# Covering a Lysine-Rimmed Greasy Helix: A Minibinder Walk-Through

The binder covers a surface on the middle component of a three-component ABC system from Enterobacterales. At its center is a target helix with greasy residues I96, I97 and I98, rimmed by the positively charged K89, K93 and K94. The helix ends in the small polar pair S100 and S101, and the chain continues through L102 and G103 into a strand, L105 to I107. F37, E38 and F41, on another target helix, border the patch.

Target sequence: MKPIDLIALLHSPLWIASLLESFLSGAQRIKKDGLEFELIFLAIPILLDENALEHLSKGNIKSNMSKLLTNSNLQSSYFKSKWNIEHYKPVTKKAIIILSSLGKLSINSHITLHEPIKSITENDEYKKKHYKAAYNLGAMLAKEDSLDIIIKFGAI

The starting design is a 64-residue minibinder that lays two helices over this surface. Helix 1 carries F9, M13, I16, I17 and L20 toward the greasy residues, with acidic E8, D12 and E19 near the lysines. Helix 2 brings N43, N46, F47, E50, Y51 and L54 to the serines and the strand.

Starting design: MTEEEVQEFLDDMPEIIKELVEEISELEGGFSEEEKAELYAENEANFQKEYAQLKEYFERRRRQ

A model of the two together, with the target as the first chain:
């Protein structure tokens, strides 16, 4: 069973959208204009990598892309197969539509939240771990040059 | 975001907002069909407000 199938089986579309909300909040903490739109499609594939999740959930906003790549499976041939990014595009698009329909997004060349989250109030440890990892990932990507990110992950 | 991506989001929106309305209804203990229609309309309006600006931008670019 694929990792995204497990998430869809265990969690509502609202949870997936909330995960992206945490990701965007982390990015906006560093870069007020937010990330370039294309970068949101990296969030779910990266967060489903077990080692990336562990690294990001333990970390702080000082983590960088080099350390993430070193402490994860993200450079393996399996992860670099097309089913990482292209496979998760539908669930990410669904989450974007959900956030837009809830009135939370502003979209142009960049994507931002009107009201970024300030603190994680979730009691479930599994969800809380993912929210923290998402927040830190967003902050990390906001510090990097978008072209460098796209080259390293083959985004789109 | 490309013009094609904007259109894909517009095409996908109705089914996804319908699913969202059903999930919210379930979490809130069940809505009447009238309540679901009101929630759908509210969410659709929010979505369209966001995407109207993007659609206008691409139409302006084509005219230039």
């Amino acid at each position: 069973m694929k990792p995204i199938d497990l998430i869809a089986l265990l969690h509502s579309p609202l949870w997936i959208a909330s995960l992206l909300e945490s990701f965007l909040s982390g990015a906006q903490r560093i870069k007020k204009d937010g990330l370039e739109f294309e970068l949101i499609f990296l969030a779910i594939p990266i967060l489903l990598d077990e080692n990336a999740l562990e690294h990001l959930s333990k970390g702080n906003i000082k983590s960088n892309m080099s350390k993430l790549l070193t402490n994860s499976n993200l450079q393996s041939s399996y992860f670099k197969s097309k089913w990482n990014i292209e496979h998760y595009k539908p669930v990410t698009k669904k989450a974007i539509i959900i956030l837009s329909s809830l009135g939370k997004l502003s979209i142009n060349s960049h994507i931002t939240l009107h009201e970024p989250i300030k603190s994680i109030t979730e009691n479930d440890e599994y969800k809380k771990k993912h929210y923290k990892a998402a927040y830190n990932l967003g902050a990390m990507l906001a510090k990097e040059d978008s072209l460098d990110i796209i080259i390293k992950f083959g985004a789109i | 975001m490309t013009e094609e991506e904007v259109q894909e989001f517009l095409d996908d929106m109705p089914e996804i907002i319908k699913e969202l309305v059903e999930e919210i209804s379930e979490l809130e203990g069940g809505f009447s069909e009238e309540e679901k229609a009101e929630l759908y309309a509210e969410n659709e309006a929010n979505f369209q407000k966001e995407y109207a600006q993007l659609k206008e931008y691409f139409e302006r670019r084509r005219r230039q």

Every structure and outcome here was computed by a structure prediction model, and none has been tested in the laboratory. Each round mutated the current lead, and a mutation was kept only if the result was predicted to be better. Try guessing each outcome from the mutation's name.

## The strand edge, F37 and S101

Round 1 tried L54S on helix 2. It was predicted to weaken binding severely, and the current lead stayed as it was. L54 had rested against the target's I107. Serine is smaller and polar, so it probably gave up that greasy contact; the model found no dependable placement for the mutant, so its new contacts cannot be read.

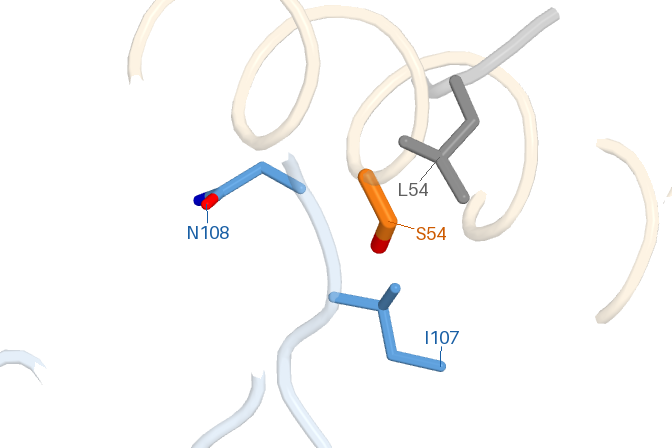
L54S beside the target's I107 and N108 (blue), with the old side chain in gray and the new one in orange, laid onto the earlier pose. Here and below, any dashes link polar atoms that lie close in one sampled model; some don't hold up in repeat predictions, and the text doesn't count them.

Round 2 made E5A, near the start of helix 1. Predicted affinity fell dramatically, and E5 was retained. Yet E5 had only grazed the target's F37, and the mutant had no trustworthy pose. The contacts do not explain so large a drop.

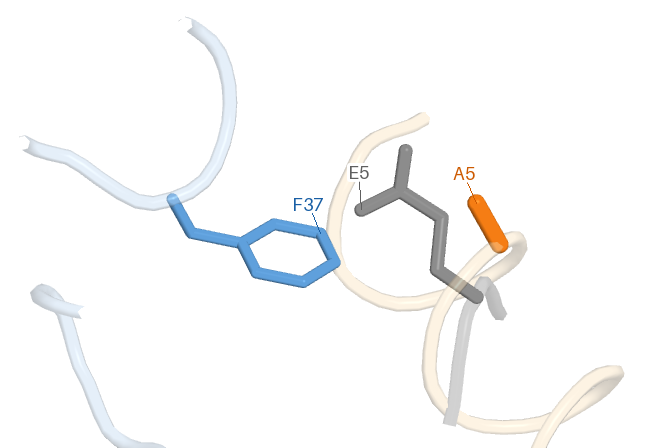
E5A near the target's F37, laid onto the earlier pose.

Round 3 put a charge in the middle of helix 1 with I17R. The modelled interaction became far weaker, so I17 stayed. The isoleucine had packed against the target's S101, beside the greasy I97. A long, charged arginine probably suits this close-packed spot poorly, though the model could not settle on a pose that would show where it went.

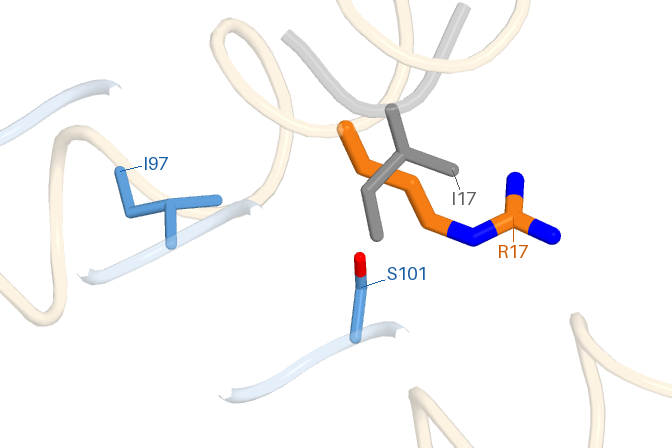
I17R beside the target's I97 and S101, laid onto the earlier pose.

## The S101 patch

Round 4 mutated helix 2 with N43L. This was predicted to strengthen binding, and L43 was carried into the current lead. Both the asparagine and the leucine packed on the target's S101, while L54 lost its contact with I107. The gain may come from the leucine's greasier surface being buried at the interface, since the contact itself hardly changed.

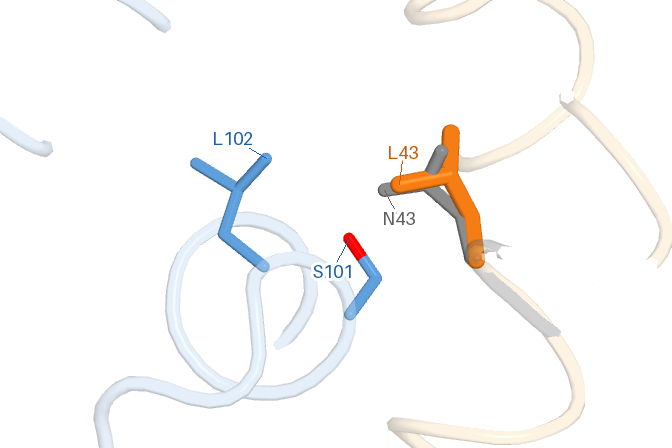
N43L beside the target's S101 and L102.

Round 5 returned to helix 1 with I17Q. Predicted affinity was much lower, and the mutation was dropped. Glutamine did form a hydrogen bond to the target's S101, and Y57 gained one to E38. Against that, F9 lost its packing on F37, E19 its salt bridge with K94, and F47 its contact with S100. As with arginine, a polar side chain probably could not replace the greasy isoleucine here.

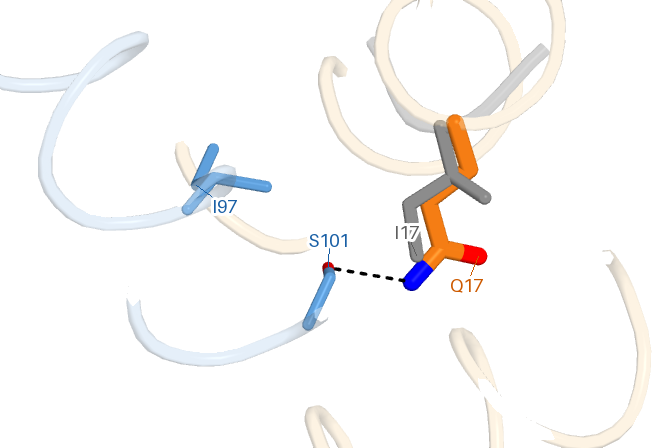
I17Q beside the target's I97 and S101.

Round 6 tested F47D on helix 2. The model predicted a drastic loss of binding, and F47 remained. This phenylalanine had lain across the target's I97, S100 and S101. Aspartate is small and negatively charged, so it probably left the greasy I97 without a partner. No reliable pose emerged for the mutant.

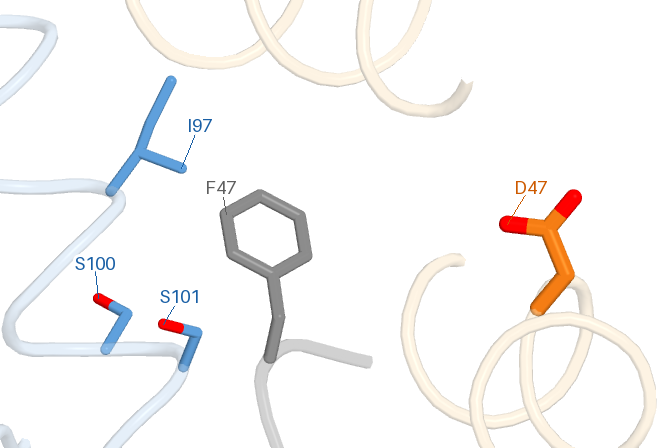
F47D beside the target's I97, S100 and S101, laid onto the earlier pose.

## Helix 1 along the lysine rim

Round 7 replaced an aromatic residue with F9N. Binding was predicted to be far weaker, and F9 was kept. It had packed on the target's F37, K93, I96 and I97; asparagine instead touched K89 and made a hydrogen bond to K93 through its own backbone. The whole binder shifted, costing E8 its salt bridge with K93 and I17 its contact with S101. The small polar side chain probably could not fill the phenylalanine's greasy role.

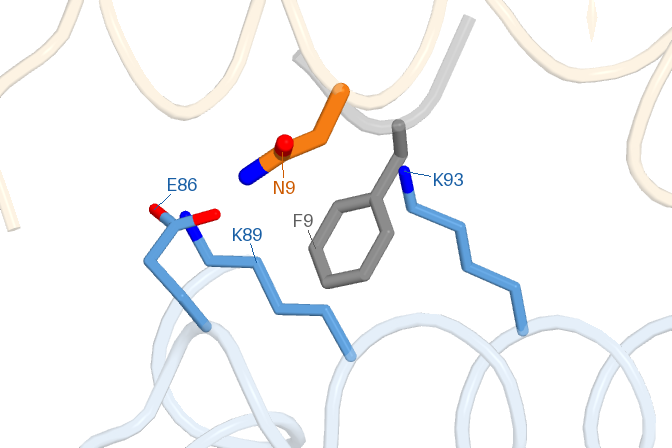
F9N near the target's E86, K89 and K93, with the old binder laid onto the new pose.

Round 8 reversed a charge with D12K. The modelled interaction weakened greatly, and D12 stayed. In the current lead, D12 made only slight contact with the target's K93 and I97. A lysine there would place positive charge near K93, so repulsion is a likely cause, although the mutant's pose was too uncertain to confirm it.

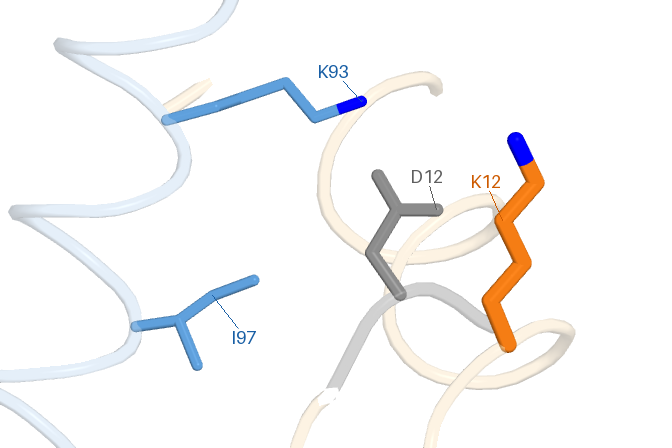
D12K near the target's K93 and I97, laid onto the earlier pose.

## Leucines on both helices

Round 9 revisited helix 2 with L43Y. Predicted affinity dropped steeply, and L43 was retained. Tyrosine still packed on the target's S101 and even added I97, but the binder moved: E8 lost its salt bridge with K93, F9 its contact with I97, and I17 its contact with S101. The larger ring was probably too bulky for the lead's arrangement.

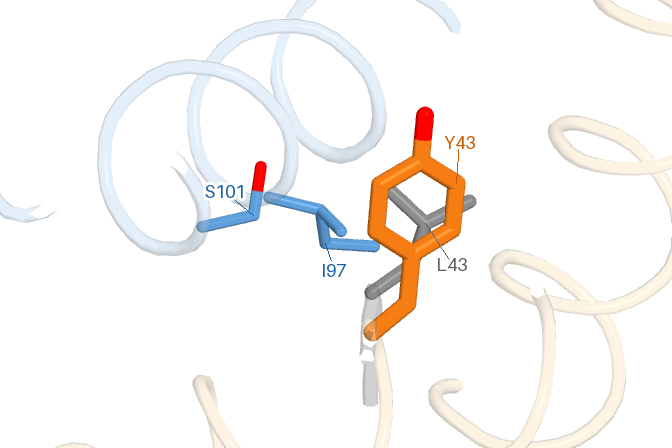
L43Y beside the target's I97 and S101, with the old binder laid onto the new pose.

Round 10 made the subtle swap L20I on helix 1. Even so, binding was predicted to be much weaker, and L20 was kept. The leucine had packed on the target's L14 and I98. Isoleucine is equally greasy and has the same number of atoms, so a different fit is the likeliest cause, but without a confident pose this stays tentative.

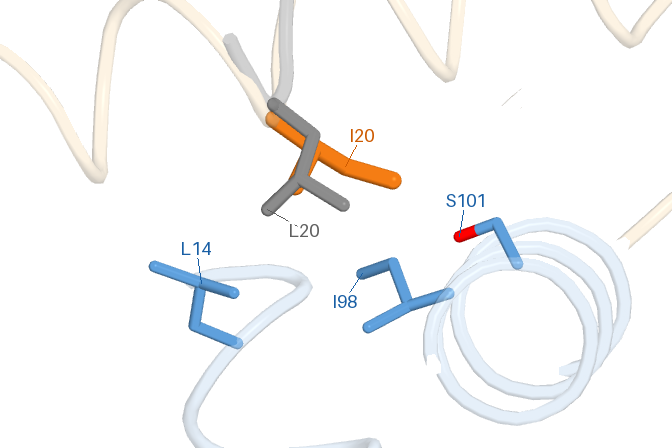
L20I beside the target's L14, I98 and S101.

## The strand and the K93 salt bridge

Round 11 placed a large aromatic residue on helix 2 with E50Y. The mutant was predicted to bind far less well, and E50 remained. The glutamate had lightly touched the target's L105, S106 and I107. Tyrosine's bulk may have crowded this strand, but no firm pose was available to show it.

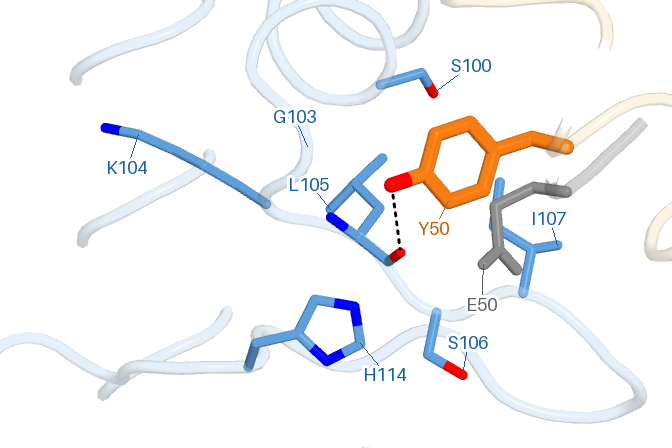
E50Y near the target's S100, G103, K104, L105, S106, I107 and H114.

Round 12 removed a charge from helix 1 with E8Q. A severe loss of binding was predicted, so E8 was kept. E8 had formed a salt bridge with the target's K93. Glutamine is similar in size but neutral, which makes the lost charge pairing the probable reason; the model offered no dependable pose.

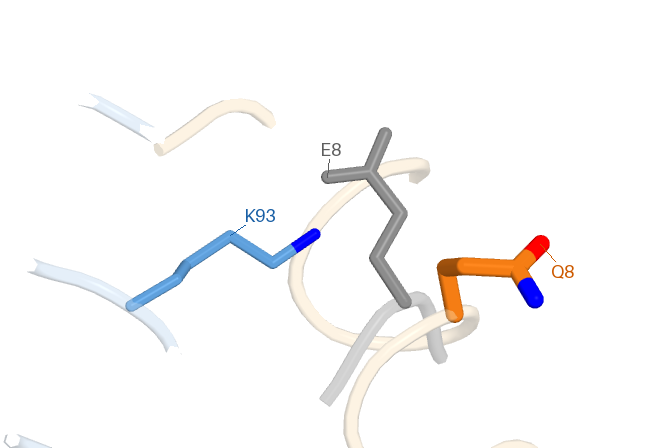
E8Q beside the target's K93, laid onto the earlier pose.

Round 13 returned to the strand with E50K. Again the modelled interaction was much weaker, and the mutation was rejected. E50's light contacts with the target's L105, S106 and I107 gave little warning of this. Reversing the charge may have been harmful, but the mutant's position was unresolved, leaving the reason open.

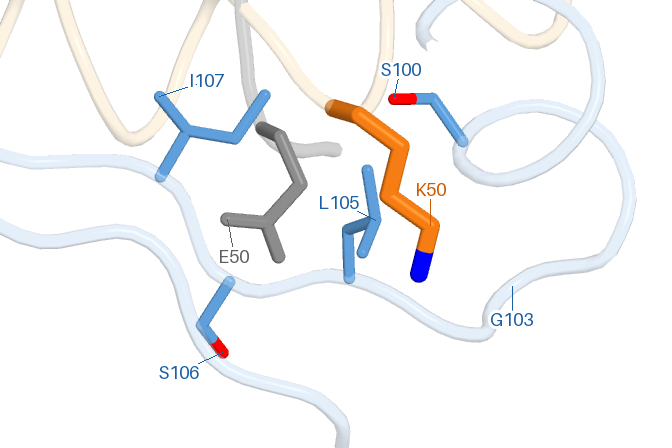
E50K near the target's S100, G103, L105, S106 and I107.

Round 14 gave position 8 an aromatic ring with E8Y. Predicted affinity was again far lower, and E8 stayed. Tyrosine only brushed the target's E86 and K93, and the salt bridge was gone. L54 gained packing on F37 and I107, and Y57 on S109, yet these did not make up the difference. Like glutamine, tyrosine lacks the negative charge that pairs with K93.

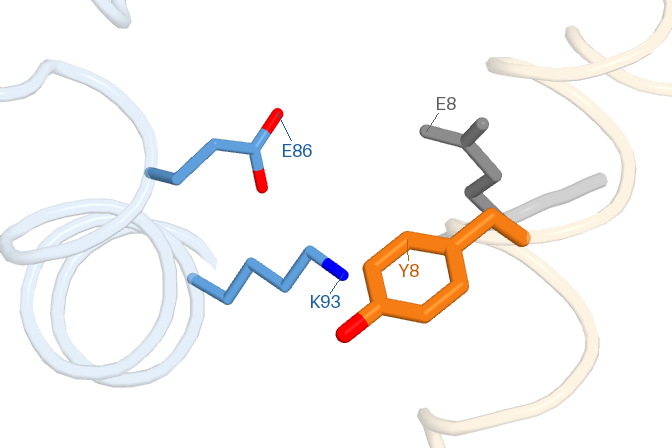
E8Y near the target's E86 and K93, with the old binder laid onto the new pose.

## From the S101 backbone to the isoleucines

Round 15 tried N46M on helix 2. It was predicted to weaken binding heavily, and N46 was retained. The asparagine's side chain had made a hydrogen bond to the backbone of the target's S101 while packing on S101 and G103. Methionine is greasy and cannot replace that bond in kind, a probable reason for the drop. Its own pose was not reliable.

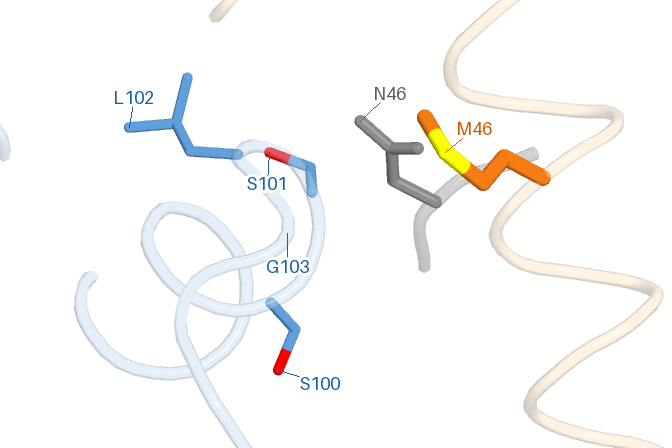
N46M near the target's S100, S101, L102 and G103, laid onto the earlier pose.

Round 16 trimmed a greasy residue on helix 1 with I16V. The modelled interaction grew stronger, and V16 joined L43 in the current lead. Isoleucine had packed on the target's K94 and I97; valine kept both and added I98. Elsewhere, E5 gained a salt bridge with K89, M1 packed on F41 and L43 on L102, while E19 lost its salt bridge with K94 and F47 its contact with S100. The smaller side chain probably allowed a closer overall fit.

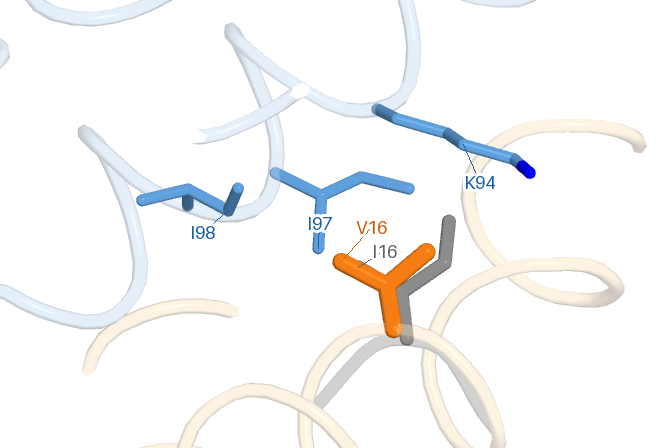
I16V beside the target's K94, I97 and I98.

## Helix 2, outer side and strand side

Round 17 made E56A. Predicted affinity was essentially unchanged, so the current lead was not replaced. Neither glutamate nor alanine had a steady contact with the target, which fits the flat result.

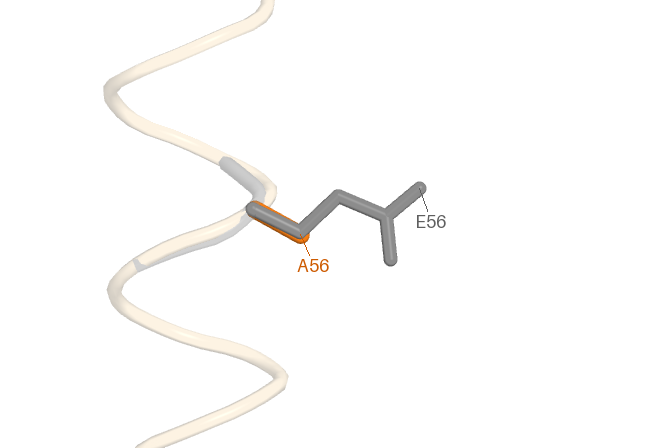
E56A on helix 2, with no target residue close enough to be drawn.

Round 18 neutralized a charge with E50Q. Binding was predicted to be weaker, though not drastically, and E50 stayed. In this lead, E50 packed on the target's S100 and its side chain made a hydrogen bond to the backbone of I107. Glutamine kept that bond and packed on S106 and I107, but M1 lost F41, L43 lost L102 and L54 lost F37. Those losses probably outweighed the local contacts.

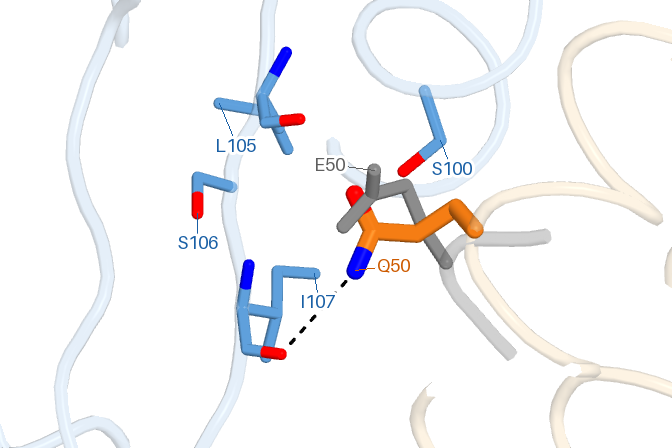
E50Q near the target's S100, L105, S106 and I107.

The overall best design was therefore the round 16 lead, which carries N43L + I16V and is predicted to bind far better than the starting design.

Final design: MTEEEVQEFLDDMPEVIKELVEEISELEGGFSEEEKAELYAELEANFQKEYAQLKEYFERRRRQ

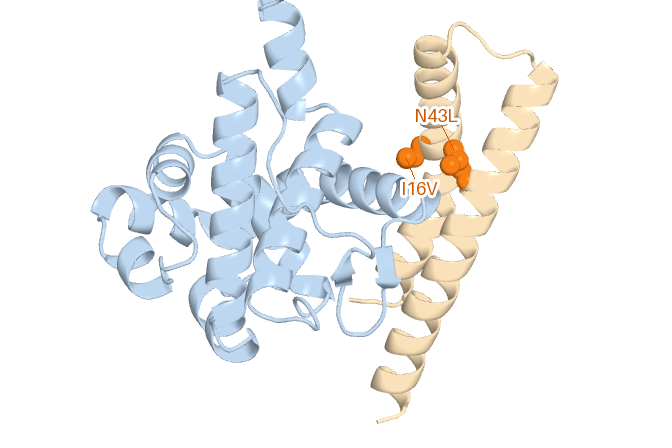
The whole final complex, with the target in pale blue, the binder in pale orange and the side chains that differ from the start as orange spheres.

## What this target wants from a binder

The predictions favor a greasy core on helix 1. F9 should stay aromatic against the target's F37, I96 and I97, I17 should stay greasy beside S101, and L20 appears sensitive even to a change of shape. At position 16, valine was favored over isoleucine.

Around that core, the lysines call for negative charge. E8 is the clearest case: both neutral replacements lost heavily opposite K93. D12 should not become positive, and E5 is worth keeping, though its first contacts did not explain why.

On helix 2, the predictions favor leucine at 43, with tyrosine apparently too large. They also favor N46 for its bond to the S101 backbone, F47 over the I97 and S101 surface, and a greasy L54 near F37 and I107. E50 did better than tyrosine, lysine or glutamine, but no single reason is proven. E56 seems free to change, at least to alanine.

Above all, avoid placing polar or charged side chains in the greasy center, removing the negative charge that faces K93, or judging a mutation by its local contacts alone.